The target is a DUF4268 domain-containing protein.

Target sequence: MSHMPILDSFRHWMQQEQKWLQRSCITTEERKQDDTLCNDDSFEPFIGYIHESKKAIGQVTLWVSRQMEFEVINLATEERLLWTYVEQIEEQEASFKKILEPYFDALQSGDKV

Starting antibody Fv: VH: QVQLQESGPGLVKPSETLSLTCTVSGFTSKIYEVHWVRQAPGKGLEWLGVITYSENTYYNTPFTSRLTISVDTSKNQFSLKLSSVTAADTAVYYCARRDLLFSIHWGQGTLVTVSS VL: EIVLTQSPDFQSVTPKEKVTITCRASQSVDSHLHWYQQKPDQSPKLLIKHANQLLSGIPSRFSGSGSGTDFTLTINSLEAEDAATYYCQQDNSYPETFGQGTKLEIK

Computed backbone of the complex, before any changes:
């Protein structure tokens, strides 16, 4: 079985979303985990992305424990447009598109959602 | 790893200007805030102000007439100047860098004593 | 300005006991409330962000709860190294503010 299937699913989904993200002028940068931390007993695998539009910048992190956190700020005003923490993504709620809809909406509009 | 180091004179005379520098090193994101916080001996933490990545500044209300926070981006150096100091300004001064998702790093702090 | 009031100001505790520290905000900060530990001659250390998110590397005996105006930091089964001063902080609005601190000592 896959070592970290939820993280692999998120990476795969983000890759599938790249076409419409690029059409929306939203850039994507994968945030890599620091390899020097993998010997730490408290180490928890994650995958992260930074997204930037002309109006806003966002960051999303998903941990192997199925916790997810994301935030968007307006680049011009520096206002916090959105912050969300999902304590645990349920299997039935593993629709990344639905969970991240407000996140991408804030990135595109530059407004609170 | 992100490291912050405060520096400046440890002793300042009353009515003069306290001037500190915070040097930030290590790999960091382009979206950040640098905060200044102080702590008088035996007392709690007091937020002084912040400078953002776009160089906007926000100051705590009692300090708006005396406090200036600035940055030299070519050196990754952040400065704090507090004018017209009194003994009440004696404290350990910290700089702290905060990135998205509340990722925060603190300097070691530097003690500034205001004394004749 | 949002005033954060912690309770108690000071507590002397026996190891292995449960410790509860409260932080009350003068107006809602939603979940923008964070907890720090500070040991003598050290910089503050972030323990919990956004009310209940335990930072990586922080022992699981620490937990946080609350939203709006009433927040709690809990230490289940206190260890000797937990002797420190604890602060809550809000970043919901400027000026950002800290609670007055809660000092824990070991009996």
């Amino acid at each position: 079985m896959s070592h970290m299937p939820i993280l692999d699913s998120f990476r795969h989904w983000m890759q599938q979303e790249q076409k419409w993200l690029q059409r929306s002028c939203i850039t994507t940068e994968e945030r890599k985990q620091d390899d020097t931390l993998c010997n730490d007993d408290s180490f928890e695998p994650f995958i992260g992305y930074i997204h930037e539009s002309k109006k806003a910048i966002g960051q999303v992190t998903l941990w192997v424990s199925r916790q997810m956190e994301f935030e968007v700020i307006n680049l011009a005003t520096e206002e916090r447009l959105l912050w969300t923490y999902v304590e645990q993504i349920e299997e039935q709620e593993a629709s990344f598109k639905k969970i991240l809809e407000p996140y991408f909406d804030a990135l595109q509009s530059g407004d609170k959602v | 790893q992100v490291q912050l180091q405060e520096s400046g004179p440890g002793l300042v005379k009353p009515s003069e200007t306290l001037s500190l520098t915070c040097t930030v090193s290590g790999f960091t994101s382009k979206i950040y805030e640098v905060h200044w916080v102080r702590q008088a001996p035996g007392k709690g933490l007091e937020w002084l102000g912040v400078i953002t990545y776009s160089e906007n500044t926000y100051y705590n209300t009692p300090f708006t007439s005396r406090l200036t926070i600035s940055v030299d981006t070519s050196k990754n150096q952040f400065s704090l100047k507090l004018s017209s100091v009194t003994a009440a300004d004696t404290a350990v001064y910290y700089c702290a860098r905060r990135d998205l998702l509340f990722s925060i790093h603190w300097g070691q702090g530097t003690l500034v004593t205001v004394s004749s | 300005e949002i005033v954060l009031t912690q309770s108690p100001d000071f507590q002397s505790v026996t190891p292995k006991e449960k410790v509860t520290i409260t932080c009350r905000a003068s107006q809602s900060v939603d979940s923008h409330l964070h907890w720090y530990q500070q040991k003598p001659d050290q910089s503050p250390k972030l323990l919990i962000k956004h009310a209940n998110q335990l930072l990586s590397g922080i022992p699981s005996r620490f937990s946080g709860s609350g939203s709006g105006t009433d927040f709690t930091l809990t230490i289940n089964s206190l260890e000797a190294e937990d002797a420190a001063t604890y602060y809550c902080q809000q970043d919901n609005s400027y000026p950002e503010t800290f609670g007055q601190g809660t000092k824990l000592e070991i009996k």

All structures and binding effects described here are predicted by computation, and none has been measured in a lab.

## Candidate 1: H:Tyr53

The first substitution is heavy-chain tyrosine 53 to alanine, in CDR-H2. (Chains are numbered sequentially; H: and L: mark the antibody's heavy and light chains, and target residues have no prefix.) H:Tyr53 hydrogen bonds to the backbone of Leu75 and rests against Glu78.

The modelled interface deteriorates, so the starting sequence remains the working design. H:Ala53 makes a backbone hydrogen bond to Glu78, and some packing appears elsewhere, but H:Thr52 no longer packs against Glu78. The gains apparently cannot replace the tyrosine's ring and hydroxyl.

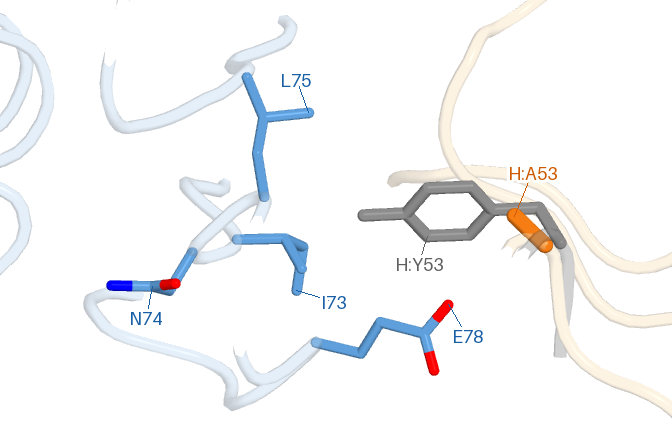
H:Tyr53 (gray) to alanine (orange), with target residues Ile73, Asn74, Leu75 and Glu78 in blue. The close-ups each come from a single predicted structure, whose polar contacts are dashed; some don't hold up in repeat predictions, and the text doesn't count them.

## Candidate 2: H:Leu100

In CDR-H3, the substitution is leucine 100 to asparagine. H:Leu100 lies against Gln59 and Ile73, both on target strands.

This is predicted to weaken binding severely. The variant has no reliable bound arrangement, so there are no new contacts to inspect. Asparagine is close to leucine in size, which suggests that the trouble is a polar amide where the target offers nonpolar contact.

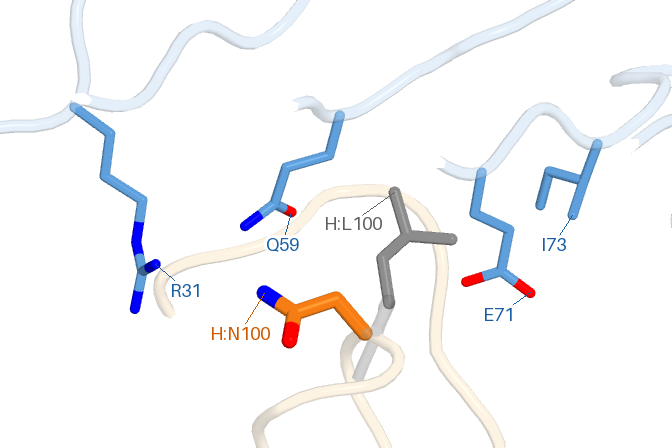
H:Leu100 to asparagine, overlaid on the working design's pose, with Arg31, Gln59, Glu71 and Ile73.

## Candidate 3: H:Leu100

Next comes leucine 100 to phenylalanine, again replacing the side chain that covers Gln59 and Ile73.

The change is predicted to be neutral, and leucine stays. H:Phe100 keeps those partners and also reaches Ile57, Gly58 and Glu71. The site seems to need a hydrophobic group and to tolerate a larger one, but touching more of the target is not automatically a gain.

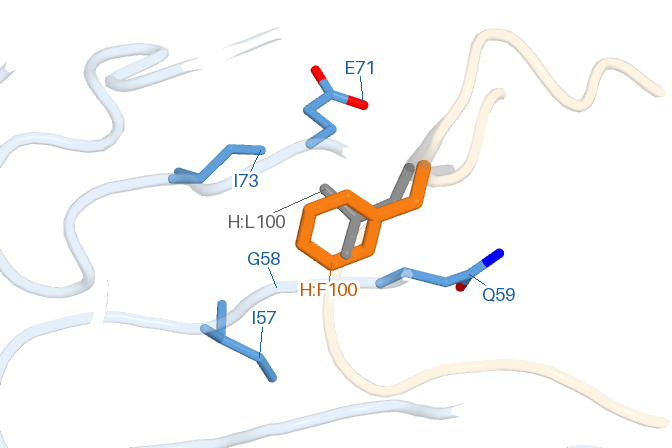
H:Leu100 to phenylalanine, with Ile57, Gly58, Gln59, Glu71 and Ile73.

## Candidate 4: H:Leu101

One position along, the substitution is leucine 101 to isoleucine. H:Leu101 nestles among Gln59, Glu69, Phe70 and Glu71, and makes a backbone hydrogen bond to Glu71.

The modelled interface deteriorates sharply, and the antibody can no longer be placed with confidence. Both side chains are hydrophobic and contain the same atoms, so shape is the likely cause. Isoleucine branches right beside the backbone, which may spoil the fit against the target's strands.

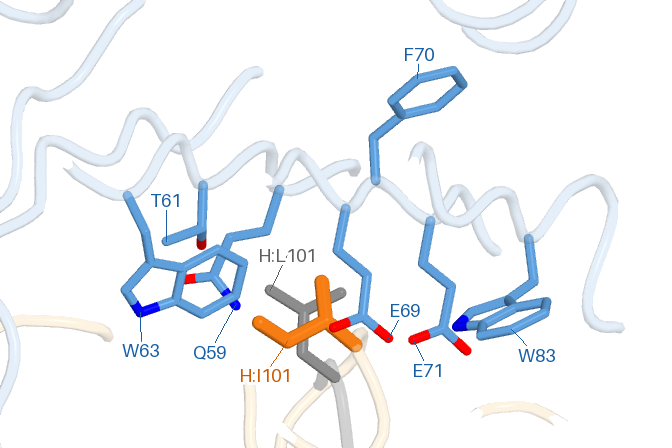
H:Leu101 to isoleucine, with neighbors including Gln59, Glu69, Phe70 and Glu71.

## Candidate 5: H:Thr52

This candidate changes threonine 52 to isoleucine in CDR-H2. H:Thr52 hydrogen bonds to Glu78, in a target loop, and also packs against it.

The substitution is predicted to be strongly deleterious, and no dependable complex emerges. Isoleucine keeps threonine's branching but trades the hydroxyl for a larger hydrocarbon group, probably crowding the carboxylate while depriving it of a hydrogen bond donor.

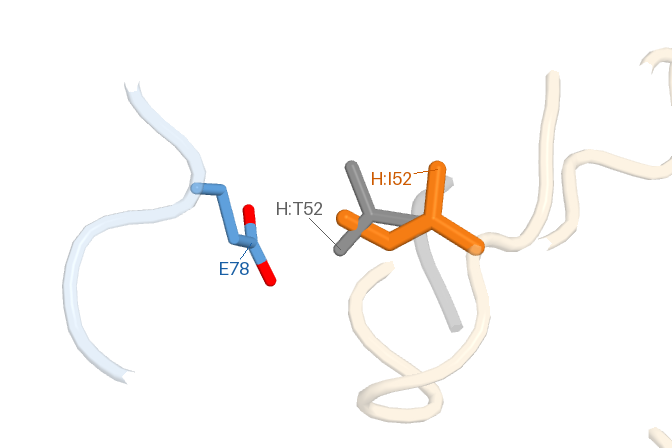
H:Thr52 to isoleucine, beside Glu78.

## Candidate 6: H:Leu101

Changing leucine 101 to glycine removes the CDR-H3 side chain that sits against Gln59 and the strand from Glu69 to Glu71.

Binding is predicted to weaken greatly, and the binding geometry becomes uncertain. Glycine presumably leaves a gap and makes the loop more flexible, so its backbone may be harder to hold against Glu71.

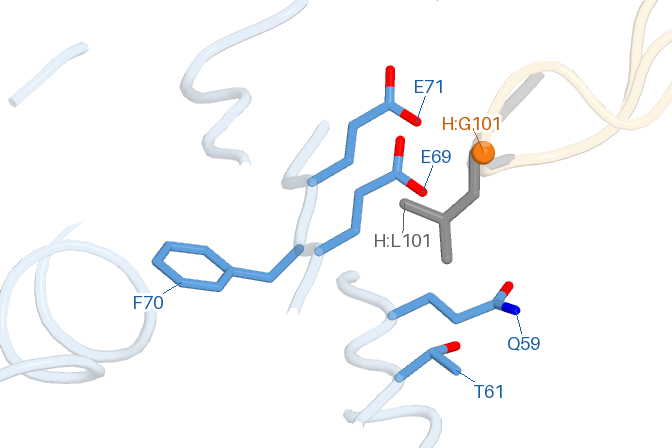
H:Leu101 to glycine, overlaid on the working design's pose, with Gln59, Thr61, Glu69, Phe70 and Glu71.

## Candidate 7: L:Asn52

On the light chain, the substitution is asparagine 52 to serine. L:Asn52, in CDR-L2, only grazes Tyr85.

The modelled interface improves, and this candidate becomes the working design. L:Ser52 makes just glancing contact with Tyr85 and Glu87, so the contacts do not explain the gain.

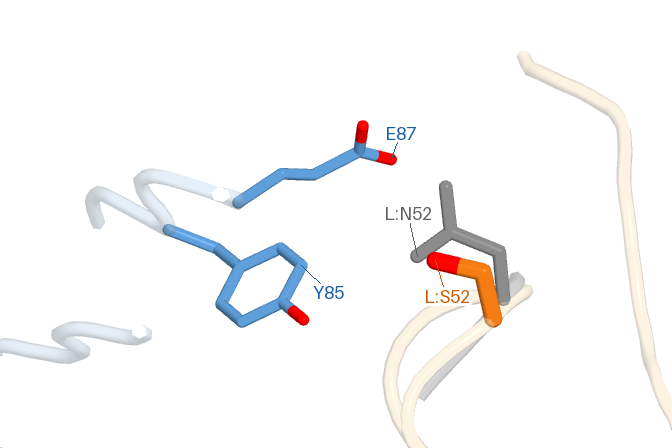
L:Asn52 to serine, near Tyr85 and Glu87.

## Candidate 8: H:Tyr53 and L:Asp91

Two substitutions come together: heavy-chain tyrosine 53 to phenylalanine and light-chain aspartate 91 to leucine. H:Tyr53 bonds to the Leu75 backbone and leans on Glu78, while L:Asp91, in CDR-L3, forms a salt bridge with Arg80.

The pair is predicted to be highly deleterious. H:Phe53 still meets Glu78 but has no hydroxyl for Leu75, and L:Leu91 finds no lasting partner. L:His32 also loses its hydrogen bond and packing with Arg80, and L:Ser31 its packing with Trp83. Leaving the arginine without its countercharge is a plausible cause, although the effects of the two substitutions cannot be separated.

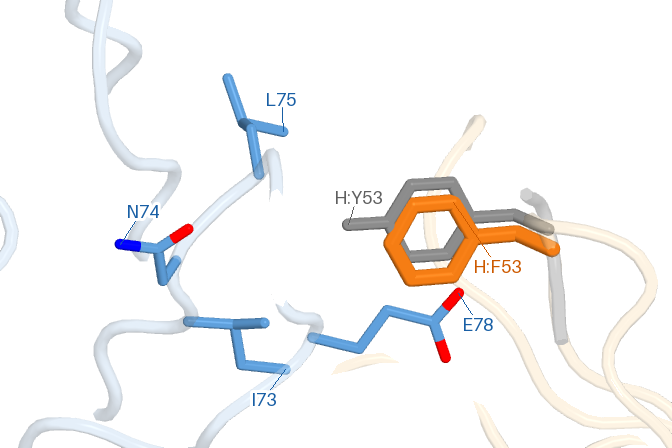
H:Tyr53 to phenylalanine, with Ile73, Asn74, Leu75 and Glu78.

## Candidate 9: H:Glu33 and L:Gln53

This candidate combines heavy-chain glutamate 33 to arginine with light-chain glutamine 53 to valine. H:Glu33, in CDR-H1, has no consistent contact with the target. L:Gln53, in CDR-L2, hydrogen bonds to Glu69 and lies against Tyr85.

Together they are predicted to strengthen binding, and both enter the working design. H:Arg33 hydrogen bonds to the backbone of Glu78, and L:Val53 sits against Trp83 and Tyr85. In exchange, L:Gln53's bond to Glu69 goes, as does that of L:His50, and L:Ser31 and L:His32 stop packing against Trp83. A positive charge probably suits the surroundings of Glu78, and valine the aromatic patch, but neither substitution can be credited alone.

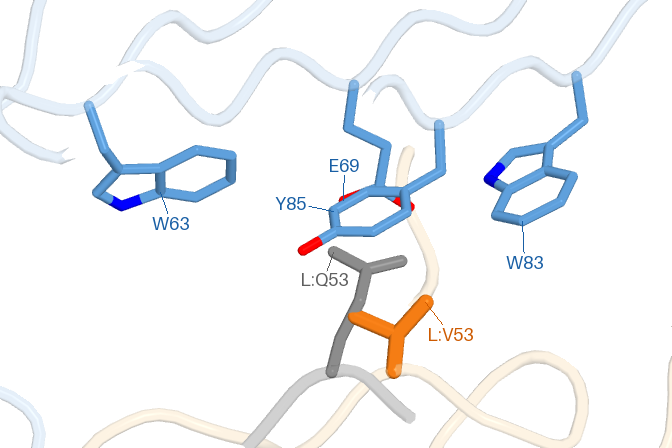
L:Gln53 to valine, with Trp63, Glu69, Trp83 and Tyr85.

## Candidate 10: L:Ser56

At the end of CDR-L2, the substitution is serine 56 to leucine. In the working design, L:Ser56 only brushes Ser42 and Glu44.

Predicted binding is essentially unchanged, so serine remains. L:Leu56 does settle against both residues, but a hydrophobic side chain probably gains little from covering such polar partners.

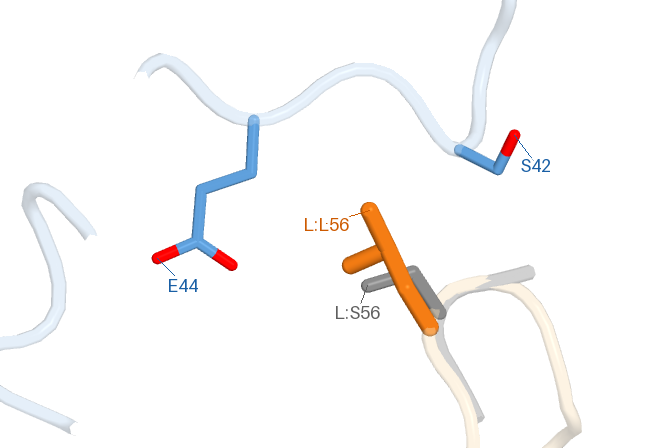
L:Ser56 to leucine, with Ser42 and Glu44.

## Candidate 11: H:Phe27 and H:Leu101

Both substitutions are on the heavy chain: phenylalanine 27 to leucine and leucine 101 to asparagine. H:Phe27, in CDR-H1, makes marginal contact with Arg31, whereas H:Leu101 fits against Gln59, Glu69, Phe70 and Glu71.

The modelled interface deteriorates, and neither is kept. H:Leu27 has no stable contact. H:Asn101 preserves the backbone hydrogen bond to Glu71 but packs only against Glu69. That lost packing is the likelier cause, given the earlier results at this position, though H:Leu27 may contribute.

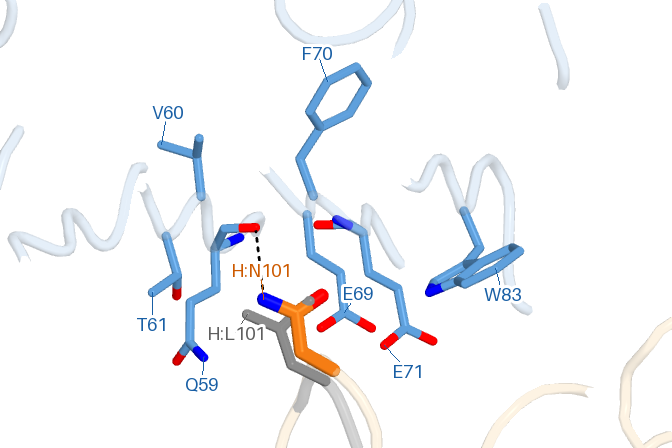
H:Leu101 to asparagine, with neighbors including Gln59, Glu69, Phe70 and Glu71.

## Candidate 12: H:Thr52

Changing threonine 52 to asparagine puts a different polar group where H:Thr52 touches and hydrogen bonds to Glu78.

This is predicted to weaken binding, and threonine stays. H:Asn52 makes both kinds of contact itself, but nearby H:Asn56 loses its hydrogen bond to Glu78. The longer side chain may disturb the arrangement of donors around the glutamate. Taken with the isoleucine result, this suggests that both size and polarity matter here.

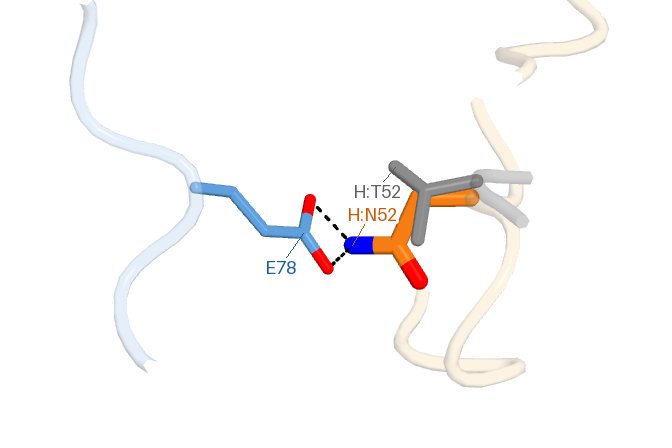
H:Thr52 to asparagine, beside Glu78.

## Candidate 13: H:Leu101

Here the substitution is leucine 101 to serine, placing a small polar residue where H:Leu101 meets Gln59 and Glu69 through Glu71.

The predicted effect is strongly deleterious. H:Ser101 retains the backbone bond to Glu71, but its packing shrinks to Glu69. The hydrogen bond therefore seems insufficient by itself. Isoleucine, glycine, asparagine and serine each lack leucine's shape, bulk or nonpolar character, and the site appears to want all of them.

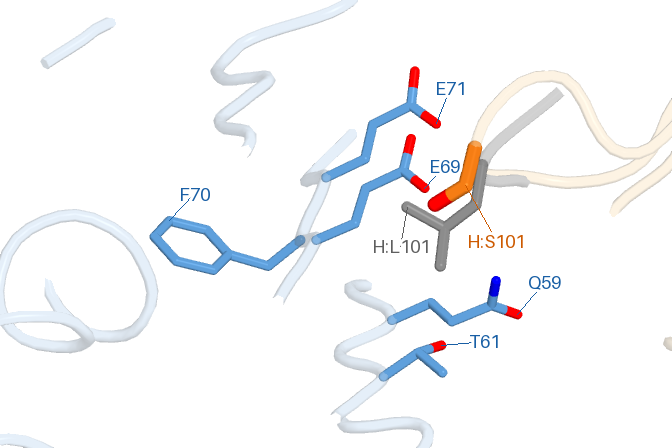
H:Leu101 to serine, with Gln59, Thr61, Glu69, Phe70 and Glu71.

## Candidate 14: H:Lys30

In CDR-H1, the substitution is lysine 30 to arginine. H:Lys30 forms a salt bridge with Glu52.

The modelled interface holds steady, and the working design keeps lysine. H:Arg30 forms the same salt bridge, suggesting that either positive side chain serves about equally well.

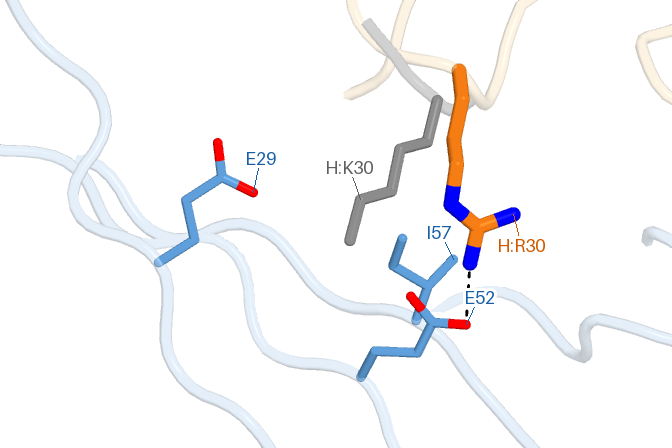
H:Lys30 to arginine, with Glu29, Glu52 and Ile57.

## Candidate 15: L:Ser31

This candidate changes serine 31 to valine in CDR-L1, where L:Ser31 makes only faint contact with Trp83.

The substitution is predicted to be beneficial and joins the working design. L:Val31 packs against Trp83, and neighboring L:His32 regains its own packing there. Valine's methyl groups likely give the indole ring a better nonpolar partner than serine's hydroxyl does.

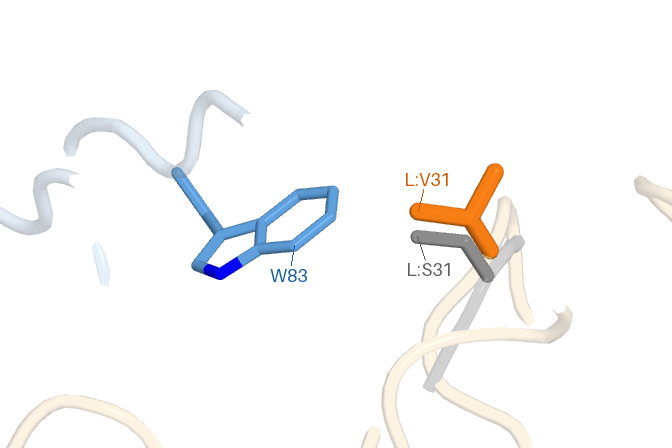
L:Ser31 to valine, beside Trp83.

## Candidate 16: H:Asn56 and L:Ser56

Heavy-chain asparagine 56 to serine is paired with light-chain serine 56 to glycine. H:Asn56, in CDR-H2, hydrogen bonds to Glu78, and L:Ser56 just skims Ser42.

The combination is predicted to be neutral and is not carried forward. H:Ser56 hardly reaches Glu78, and L:Gly56 stays at the fringe of Ser42. The H:Asn56 hydrogen bond looks dispensable unless the glycine offsets its loss, so that bond may not be the whole explanation for candidate 12.

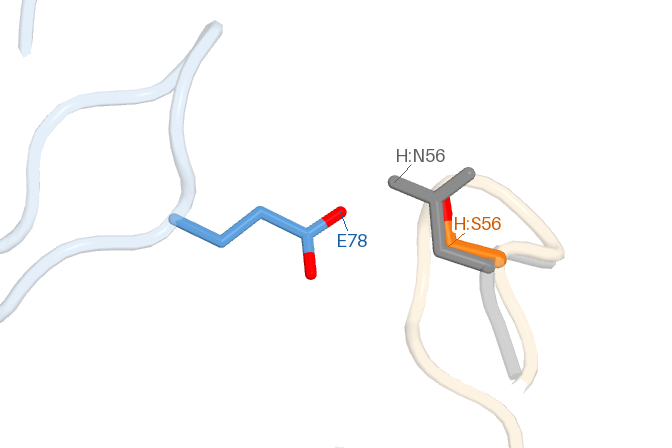
H:Asn56 to serine, beside Glu78.

## The final design

The best design overall is candidate 15: VH: QVQLQESGPGLVKPSETLSLTCTVSGFTSKIYRVHWVRQAPGKGLEWLGVITYSENTYYNTPFTSRLTISVDTSKNQFSLKLSSVTAADTAVYYCARRDLLFSIHWGQGTLVTVSS VL: EIVLTQSPDFQSVTPKEKVTITCRASQSVDVHLHWYQQKPDQSPKLLIKHASVLLSGIPSRFSGSGSGTDFTLTINSLEAEDAATYYCQQDNSYPETFGQGTKLEIK

It carries H:Arg33, L:Val31, L:Ser52 and L:Val53. Its interface is modelled with confidence, and its predicted binding is far better than that of the starting design.

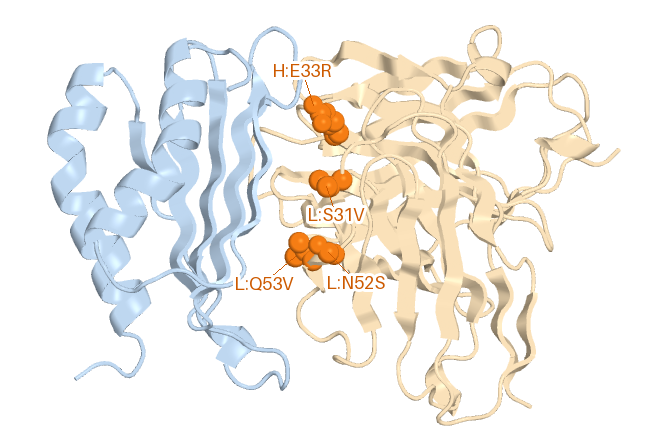
The final complex, with the target in pale blue, the antibody in pale orange and the side chains that differ from the start as orange spheres.

## What this target wants

The predictions favor hydrophobic CDR-H3 residues against the strands bearing Gln59, Glu71 and Ile73. H:Leu101 fares better than every replacement tried, while H:Leu100 can give way to phenylalanine.

Around Glu78, they favor hydrogen bond donors: compact H:Thr52 and H:Ser54, with H:Tyr53 reaching the Leu75 backbone. Complementary charge also looks useful, with H:Arg33 near Glu78 and L:Asp91 joining L:His32 at Arg80, although both charged positions were changed only in paired substitutions.

Over Trp83 and Tyr85, the predictions favor small nonpolar side chains, most clearly L:Val31 and probably L:Val53. L:Ser52 is preferred to asparagine, for no evident structural reason. H:Lys30 and L:Ser56 tolerate the changes tried.

The models argue against polar or very small residues at the two CDR-H3 positions, branching beside the backbone in place of H:Leu101, larger side chains in place of H:Thr52, and trimming H:Tyr53 to alanine. Removing Arg80's acidic partner is probably best avoided too.